Student: The target is a NosD beta helix domain-containing protein from Altarchaeum, annotated as periplasmic and copper-binding, and we may be looking at just one domain. Where does the 79-residue minibinder sit on it?

Target sequence: MTGDLSNCPGHGIIFGSNNIVLDCQGHTIEGDGSGYSNGIYLNSRQNNTIKNCIIRNFDYGIFLDHSSNNFLTNNTANSNRYGIYLYSSSTNFLTNNPANSNR

Starting binder sequence: QRLGLSLTFEVPPEGGESRQQLILPRDDDPAERAALAREVAAQLRESAEEQGIENYTVNVYDEEDDGRPVFLVEVVIRR

Folding the sequences together gives this model.
């Protein structure tokens, strides 16, 4: 066991509430490539922190949907269709979140 | 084995309750599913203990999200 989430057959982690700090501690969340998937998904979620996560092989690495006042720090979203995507999501704080080699 | 996740939870006001939830992928293999559920629950308890939270419950439910198997993982904190 490596501490990673591998071969996710859909979404990786979906936030089900507000006011959570998720620290992946440098571990990887990886999809199975099946499509229609988000590595980390926030829908109508506020005041959450996502940090130190490596996310790959999803449609969206990190997707914030109608979500605000969230903090994303030191996340690496490479090799996804889209790296980090914010839809109708204002007032979020992103620091050092590389999103390279996406399609 | 431990998942490489660390969580910090909102503590409710005195006499209150908070319910915080994550949805995680669930393995179809029963042995891997049981092992992952146990490990997730242990990490949630450890995170609560590190915060000094005394009155909490960790629940792991088998659920579906758009027909896909998932864990609904929940920490209920009461003061």

Tutor: It sits on the target's N-terminal strands and nearby loops. In the binder's first strand, S6 and T8 form backbone hydrogen bonds with target D23 and V21. In its second, Q21 and I23 pair with target G16 and I14. Binder leucines lie against target residues including I13, F15, I20 and L22. Every structure and outcome here comes from prediction, with nothing measured.

Student: What does P25V do in the binder's second strand?

Tutor: This mutant is far inferior by the score to the parent, meaning the best design so far. Binder P25 nestles against target L5, C8 and G12, whereas valine leaves no reliably predicted complex. Proline's ring may supply both a fitting shape and a backbone restraint that valine lacks.

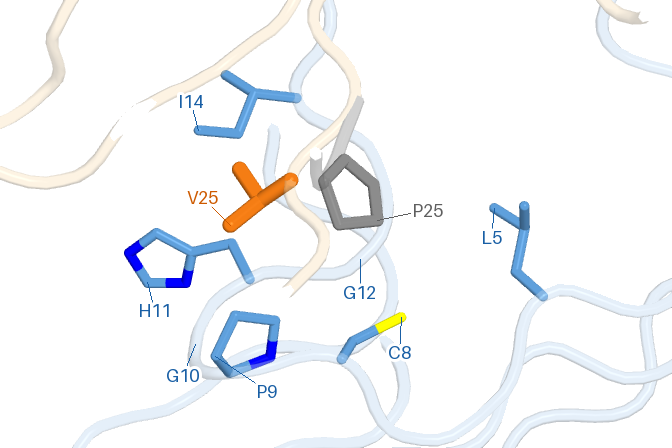
P25V is shown near target L5, C8 and G12, with the old side chain gray, the new one orange and target residues blue. Each close-up shows one of several predicted models, with close polar atoms joined by dashes; the discussion ignores those that don't recur across predictions.

Student: And T8I, in the first strand?

Tutor: It is inferior by the score. Binder T8 pairs with the backbone of target V21 and also rests against that residue. Isoleucine keeps the branching but gives up the hydroxyl, and the binder's placement becomes uncertain, so there are no dependable new contacts to interpret.

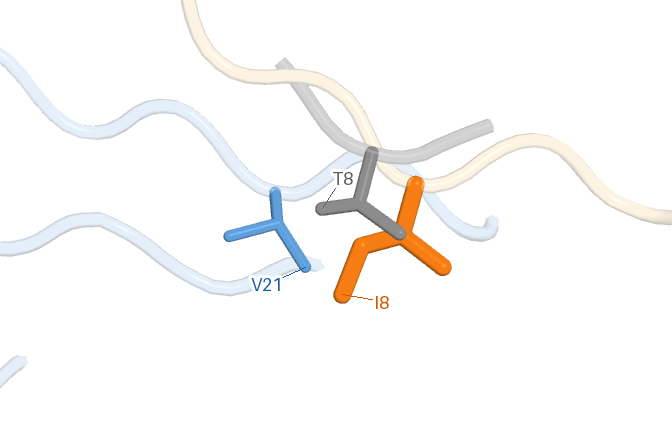
T8I is shown beside target V21.

Student: What if T8G removes that side chain altogether?

Tutor: The score is about level, and the parent keeps threonine. Glycine loses the packing against target V21 but preserves the backbone hydrogen bond. That suggests threonine's side chain contributes little beyond what the strand pairing already provides.

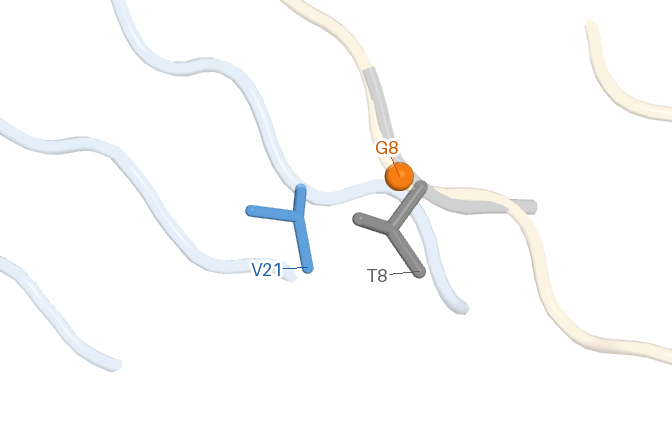
T8G appears next to target V21.

Student: How does E10P fare, in the loop after that strand?

Tutor: It is superior by the score and becomes the parent. Binder E10 touches target N19 and hydrogen-bonds to it, while proline keeps only the packing. Elsewhere, the backbone of binder G4 gains a hydrogen bond to target Q25, and binder Q20 switches its hydrogen bond from target N19 to S17. Proline may steady the loop, though the benefit could also lie in those shifted contacts.

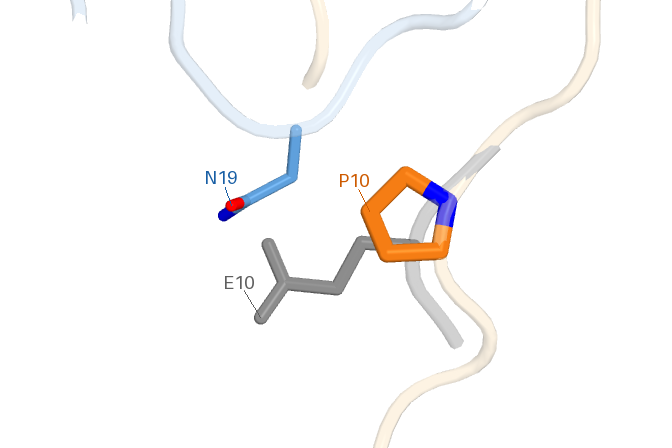
E10P is drawn with target N19.

Student: With P10 in place, what about T8R?

Tutor: By the score it is superior, so R8 is carried forward. Arginine makes the same backbone bond and packing with target V21 as threonine, so the contacts do not explain the gain. Its flexible stem might lie against the valine while its charged tip stays in water.

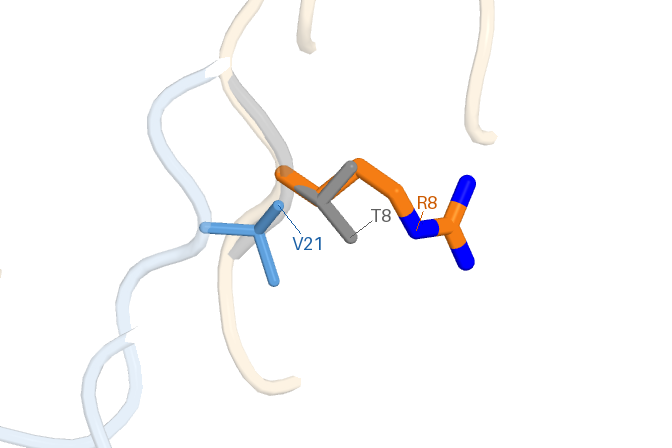
T8R is seen alongside target V21.

Student: What happens with L5Q, in the binder's opening loop?

Tutor: That mutant is inferior by the score. In the parent, binder L5 lies against target L22 and C24. Glutamine touches both, plus D23, but binder G4 loses its bond to target Q25 and binder P25 loses contact with target C8. A polar amide probably suits this nonpolar patch less well than leucine.

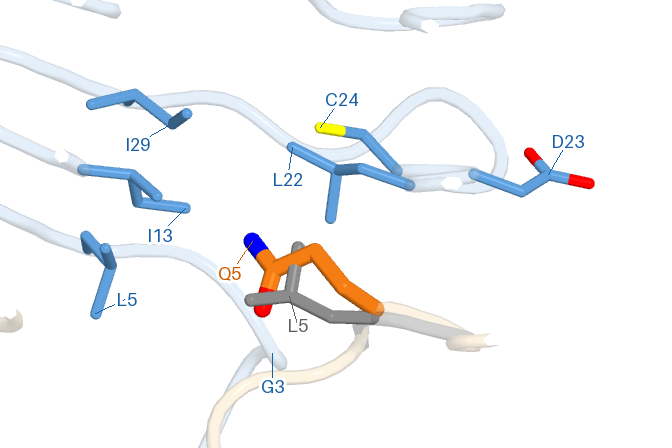
L5Q is shown among target residues including L22, D23 and C24.

Student: How about Q21H, in the second strand?

Tutor: Histidine is superior by the score and joins R8 and P10 in the parent. Like glutamine, it rests on target G16 and bonds through its backbone to G16 and S17. Neighbouring binder Q20 now packs against target S17, giving up its hydrogen bond there and its contact with target I20. The ring may settle this stretch differently, but the contacts offer no clear cause.

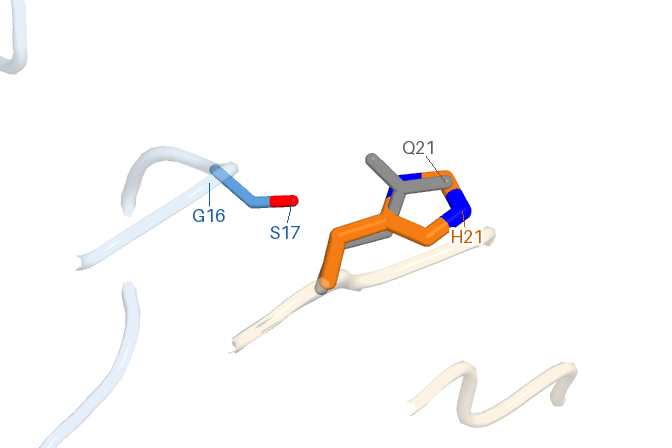
Q21H appears with target G16 and S17.

Student: What does L5R give?

Tutor: It gives a mutant that is inferior by the score. Arginine hydrogen-bonds to the backbone of target G3 and still touches C24, but leucine's contact with target L22 is gone. Binder G4 also loses its bonds to target G3 and Q25. Together with glutamine, this suggests that a nonpolar side chain here helps seat the loop.

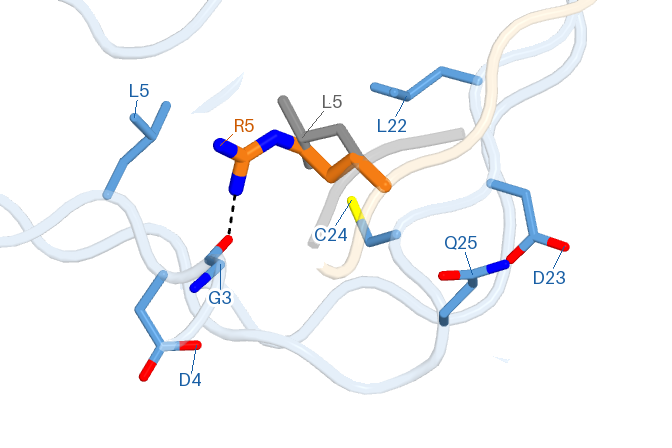
L5R is drawn near target G3, L22, C24 and Q25.

Student: And an aromatic ring in the first strand, with R8W?

Tutor: By the score, tryptophan is inferior to arginine. Both keep the backbone bond and packing with target V21. The contacts do not separate them, although a large, partly exposed ring could be less favorable than a charged group.

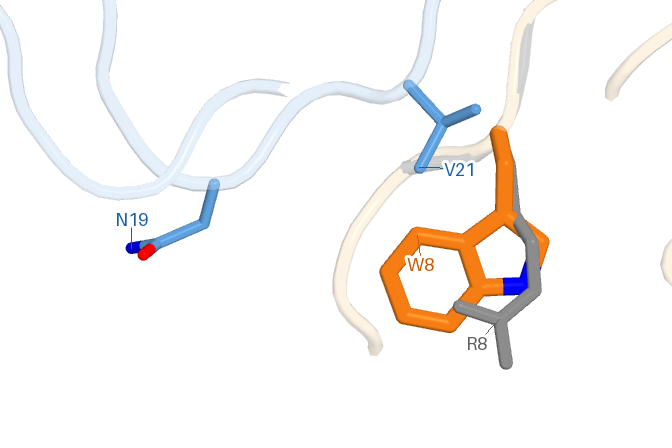
R8W is shown with target N19 and V21.

Student: What comes of G4L, in the opening loop?

Tutor: The replacement is inferior by the score. Binder G4 bonds through its backbone to target G3 and Q25. Leucine keeps the G3 bond and adds packing against target G3 and H27, but loses the Q25 bond. Binder H21 also loses its backbone pairing with target S17. Glycine may permit a loop shape that is worth more than the added packing.

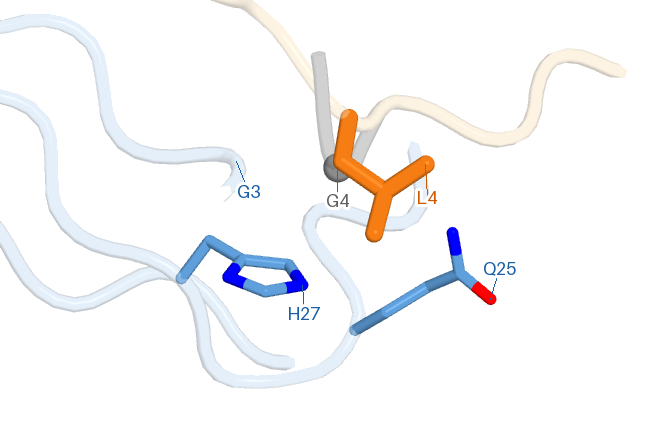
G4L is seen near target G3, Q25 and H27.

Student: Where does L24K, in the second strand, come out?

Tutor: It comes out far inferior by the score. Binder L24 lies against target I13, and with lysine the prediction settles on no trustworthy arrangement. A likely reason is the cost of putting a charge where two hydrocarbon side chains meet.

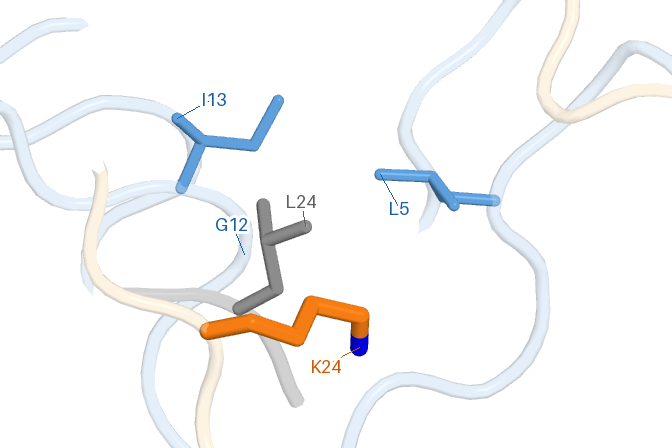
L24K appears beside target L5, G12 and I13.

Student: What about Q20M, earlier in that strand?

Tutor: Methionine is far inferior by the score. It keeps glutamine's contact with target S17 and adds one with I20, while binder G4 loses its bond to target Q25. A polar side chain may be preferred beside this loop, but the contacts hardly account for so large a drop.

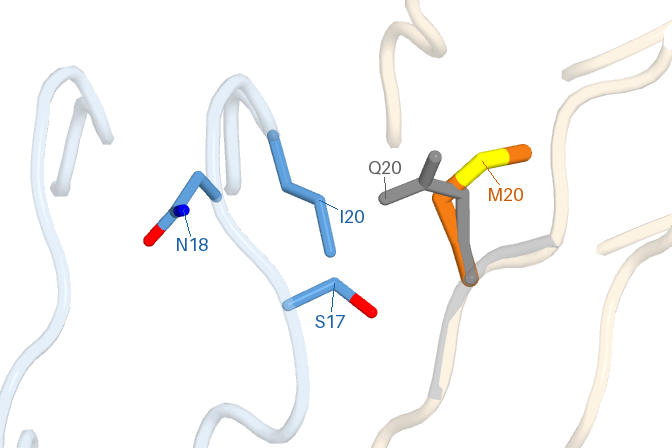
Q20M is drawn with target S17, N18 and I20.

Student: How does I23L compare with the parent?

Tutor: The two are roughly tied by the score, and I23 stays. Either residue in this second-strand position pairs with the backbone of target I14 and packs against it. The exact branching seems to matter little between these similarly sized nonpolar side chains.

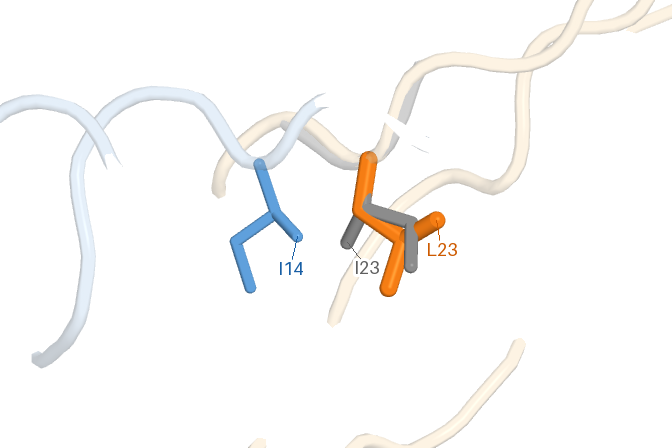
I23L is shown against target I14.

Student: And leucine in the first strand, R8L?

Tutor: That one is far inferior by the score. Leucine retains arginine's backbone bond and packing with target V21, and binder Q20 gains a contact with target I20, so no lost contact explains it. Isoleucine, tryptophan and leucine each trail their parent, which suggests that position 8 disfavors bulky hydrophobic groups despite the nearby valine.

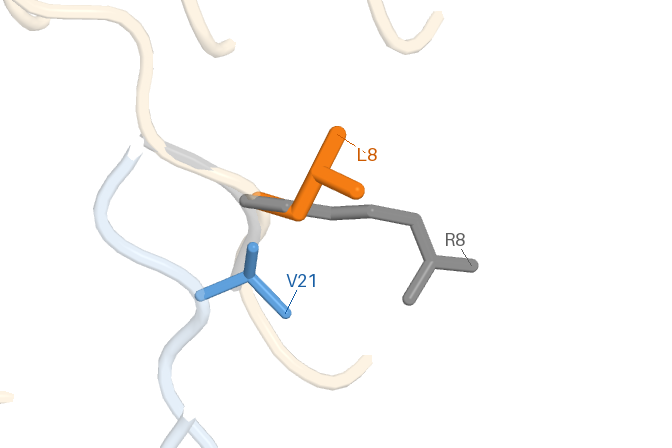
R8L is pictured with target V21.

Student: What does R19L do in the second strand?

Tutor: By the score, it is far inferior to the parent. Binder R19 only grazes target S17, and leucine does the same, so the interface leaves this unexplained. Arginine might matter to the binder's own fold or its overall charge.

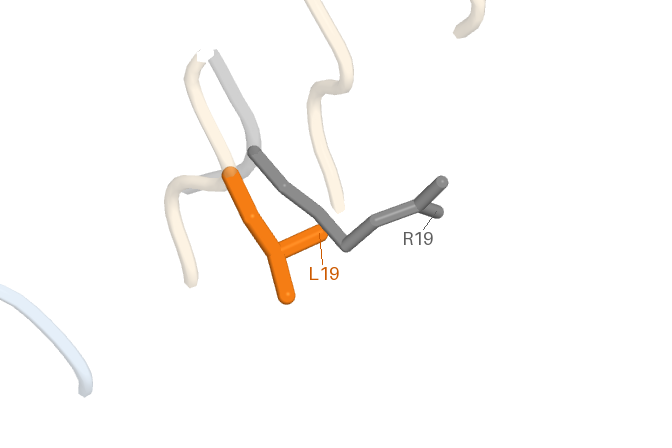
R19L is shown with no target residue near enough to draw.

Student: What is the outcome for R8P?

Tutor: Proline here is far inferior by the score. Binder R8 pairs with target V21 and packs against it, but the mutant cannot be placed with confidence. Proline has no backbone amide hydrogen and fits poorly within strands, so it plausibly disrupts the pairing. Binder P10, by contrast, sits in a loop.

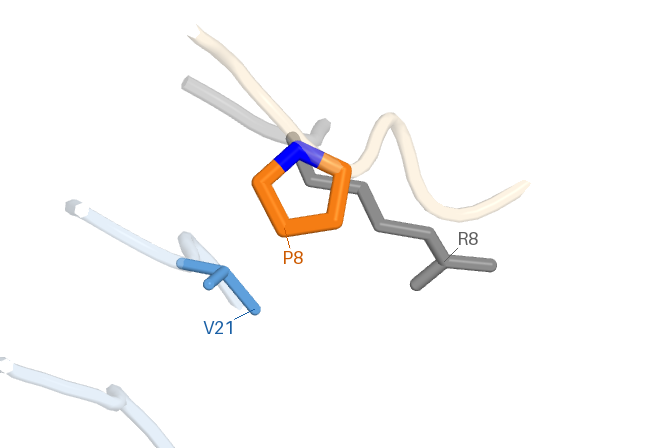
R8P is overlaid on the parent's pose beside target V21.

Student: How does R19Y turn out?

Tutor: It is far inferior by the score. Tyrosine, like arginine, merely brushes target S17. Elsewhere, binder G4 loses its bond to target Q25, binder L5 leaves target C24, and binder Q20 moves from target S17 to I20. Both replacements at position 19 remove a positive charge, which may be their shared problem.

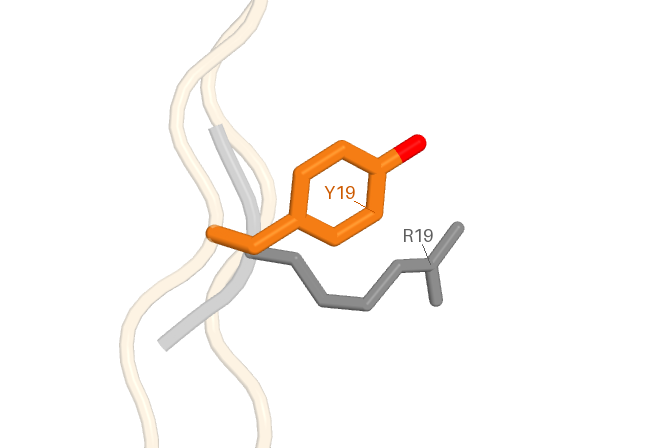
R19Y appears with no target residue within drawing range.

Student: What about a small polar residue, with L24S?

Tutor: Serine is far inferior to leucine by the score. The parent's L24 covers target I13, whereas this mutant has no dependable docked structure. Since long, charged lysine and short, neutral serine both fare badly, the common cause is probably the loss of leucine's nonpolar bulk.

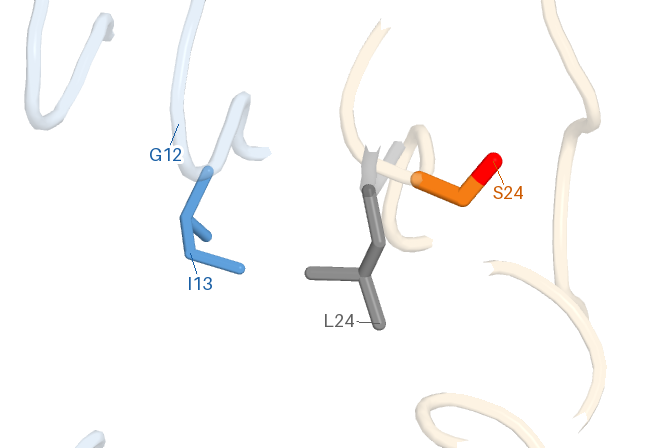
L24S is drawn near target G12 and I13.

Student: And S6Y, in the first strand?

Tutor: The mutant is far inferior by the score. Tyrosine preserves serine's backbone bond to target D23 and its contact with Q25, and binder L22 gains a contact with target I13. Those contacts do not explain the decline, though the large ring may be awkward to accommodate.

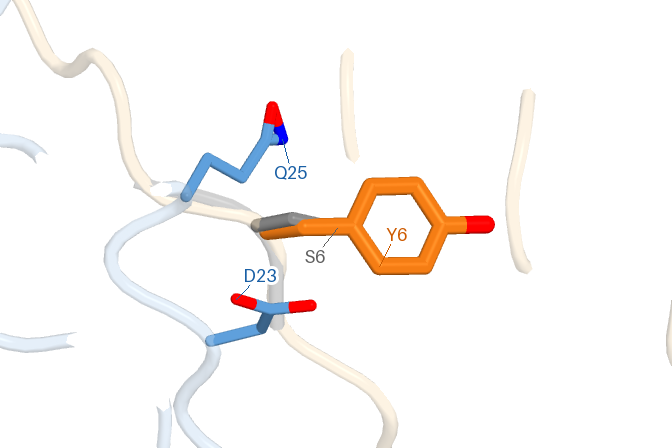
S6Y is seen with target D23 and Q25.

Student: Which design is best overall?

Tutor: It is the parent carrying T8R, E10P and Q21H. It is far superior to the start by the score, and its interface is predicted with confidence.

Final binder sequence: QRLGLSLRFPVPPEGGESRQHLILPRDDDPAERAALAREVAAQLRESAEEQGIENYTVNVYDEEDDGRPVFLVEVVIRR

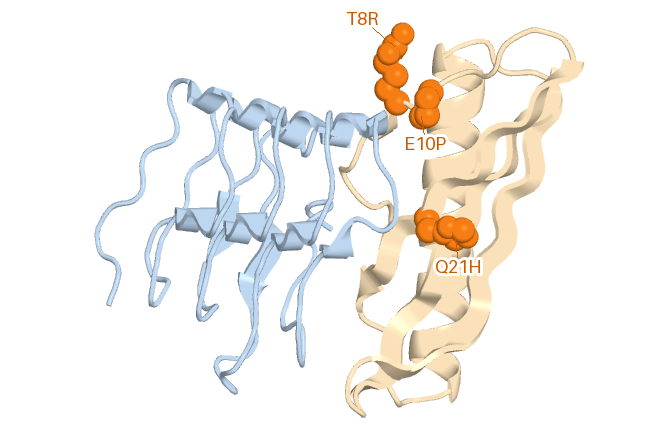
The whole final complex shows the target in pale blue and the binder in pale orange, with side chains that differ from the start as orange spheres.

Student: So what does this target want from a binder?

Tutor: The predictions favor two strands that pair with its backbone: binder positions 6 and 8 with target D23 and V21, and binder positions 21 and 23 with target G16, S17 and I14. Alongside that pairing they favor nonpolar packing, with binder L5 against target L22 and C24, binder L24 against target I13, and binder P25 against target L5, C8 and G12. Position 23 accepts isoleucine or leucine. Binder L7 and L22 add packing, and binder R68 bonds to the backbone of target G35 and Y36, though no mutant tests these three.

Elsewhere in the binder, the predictions favor glycine at 4, serine over tyrosine at 6, arginine at 8 and 19, proline at 10, glutamine over methionine at 20, and histidine at 21. They disfavor polar or charged replacements at 5 and 24, valine at 25, proline or bulky hydrophobic groups at 8, and leucine or tyrosine at 19. An extra contact alone is a poor guide to predicted binding, since several mutants gain one and still fall behind their parent.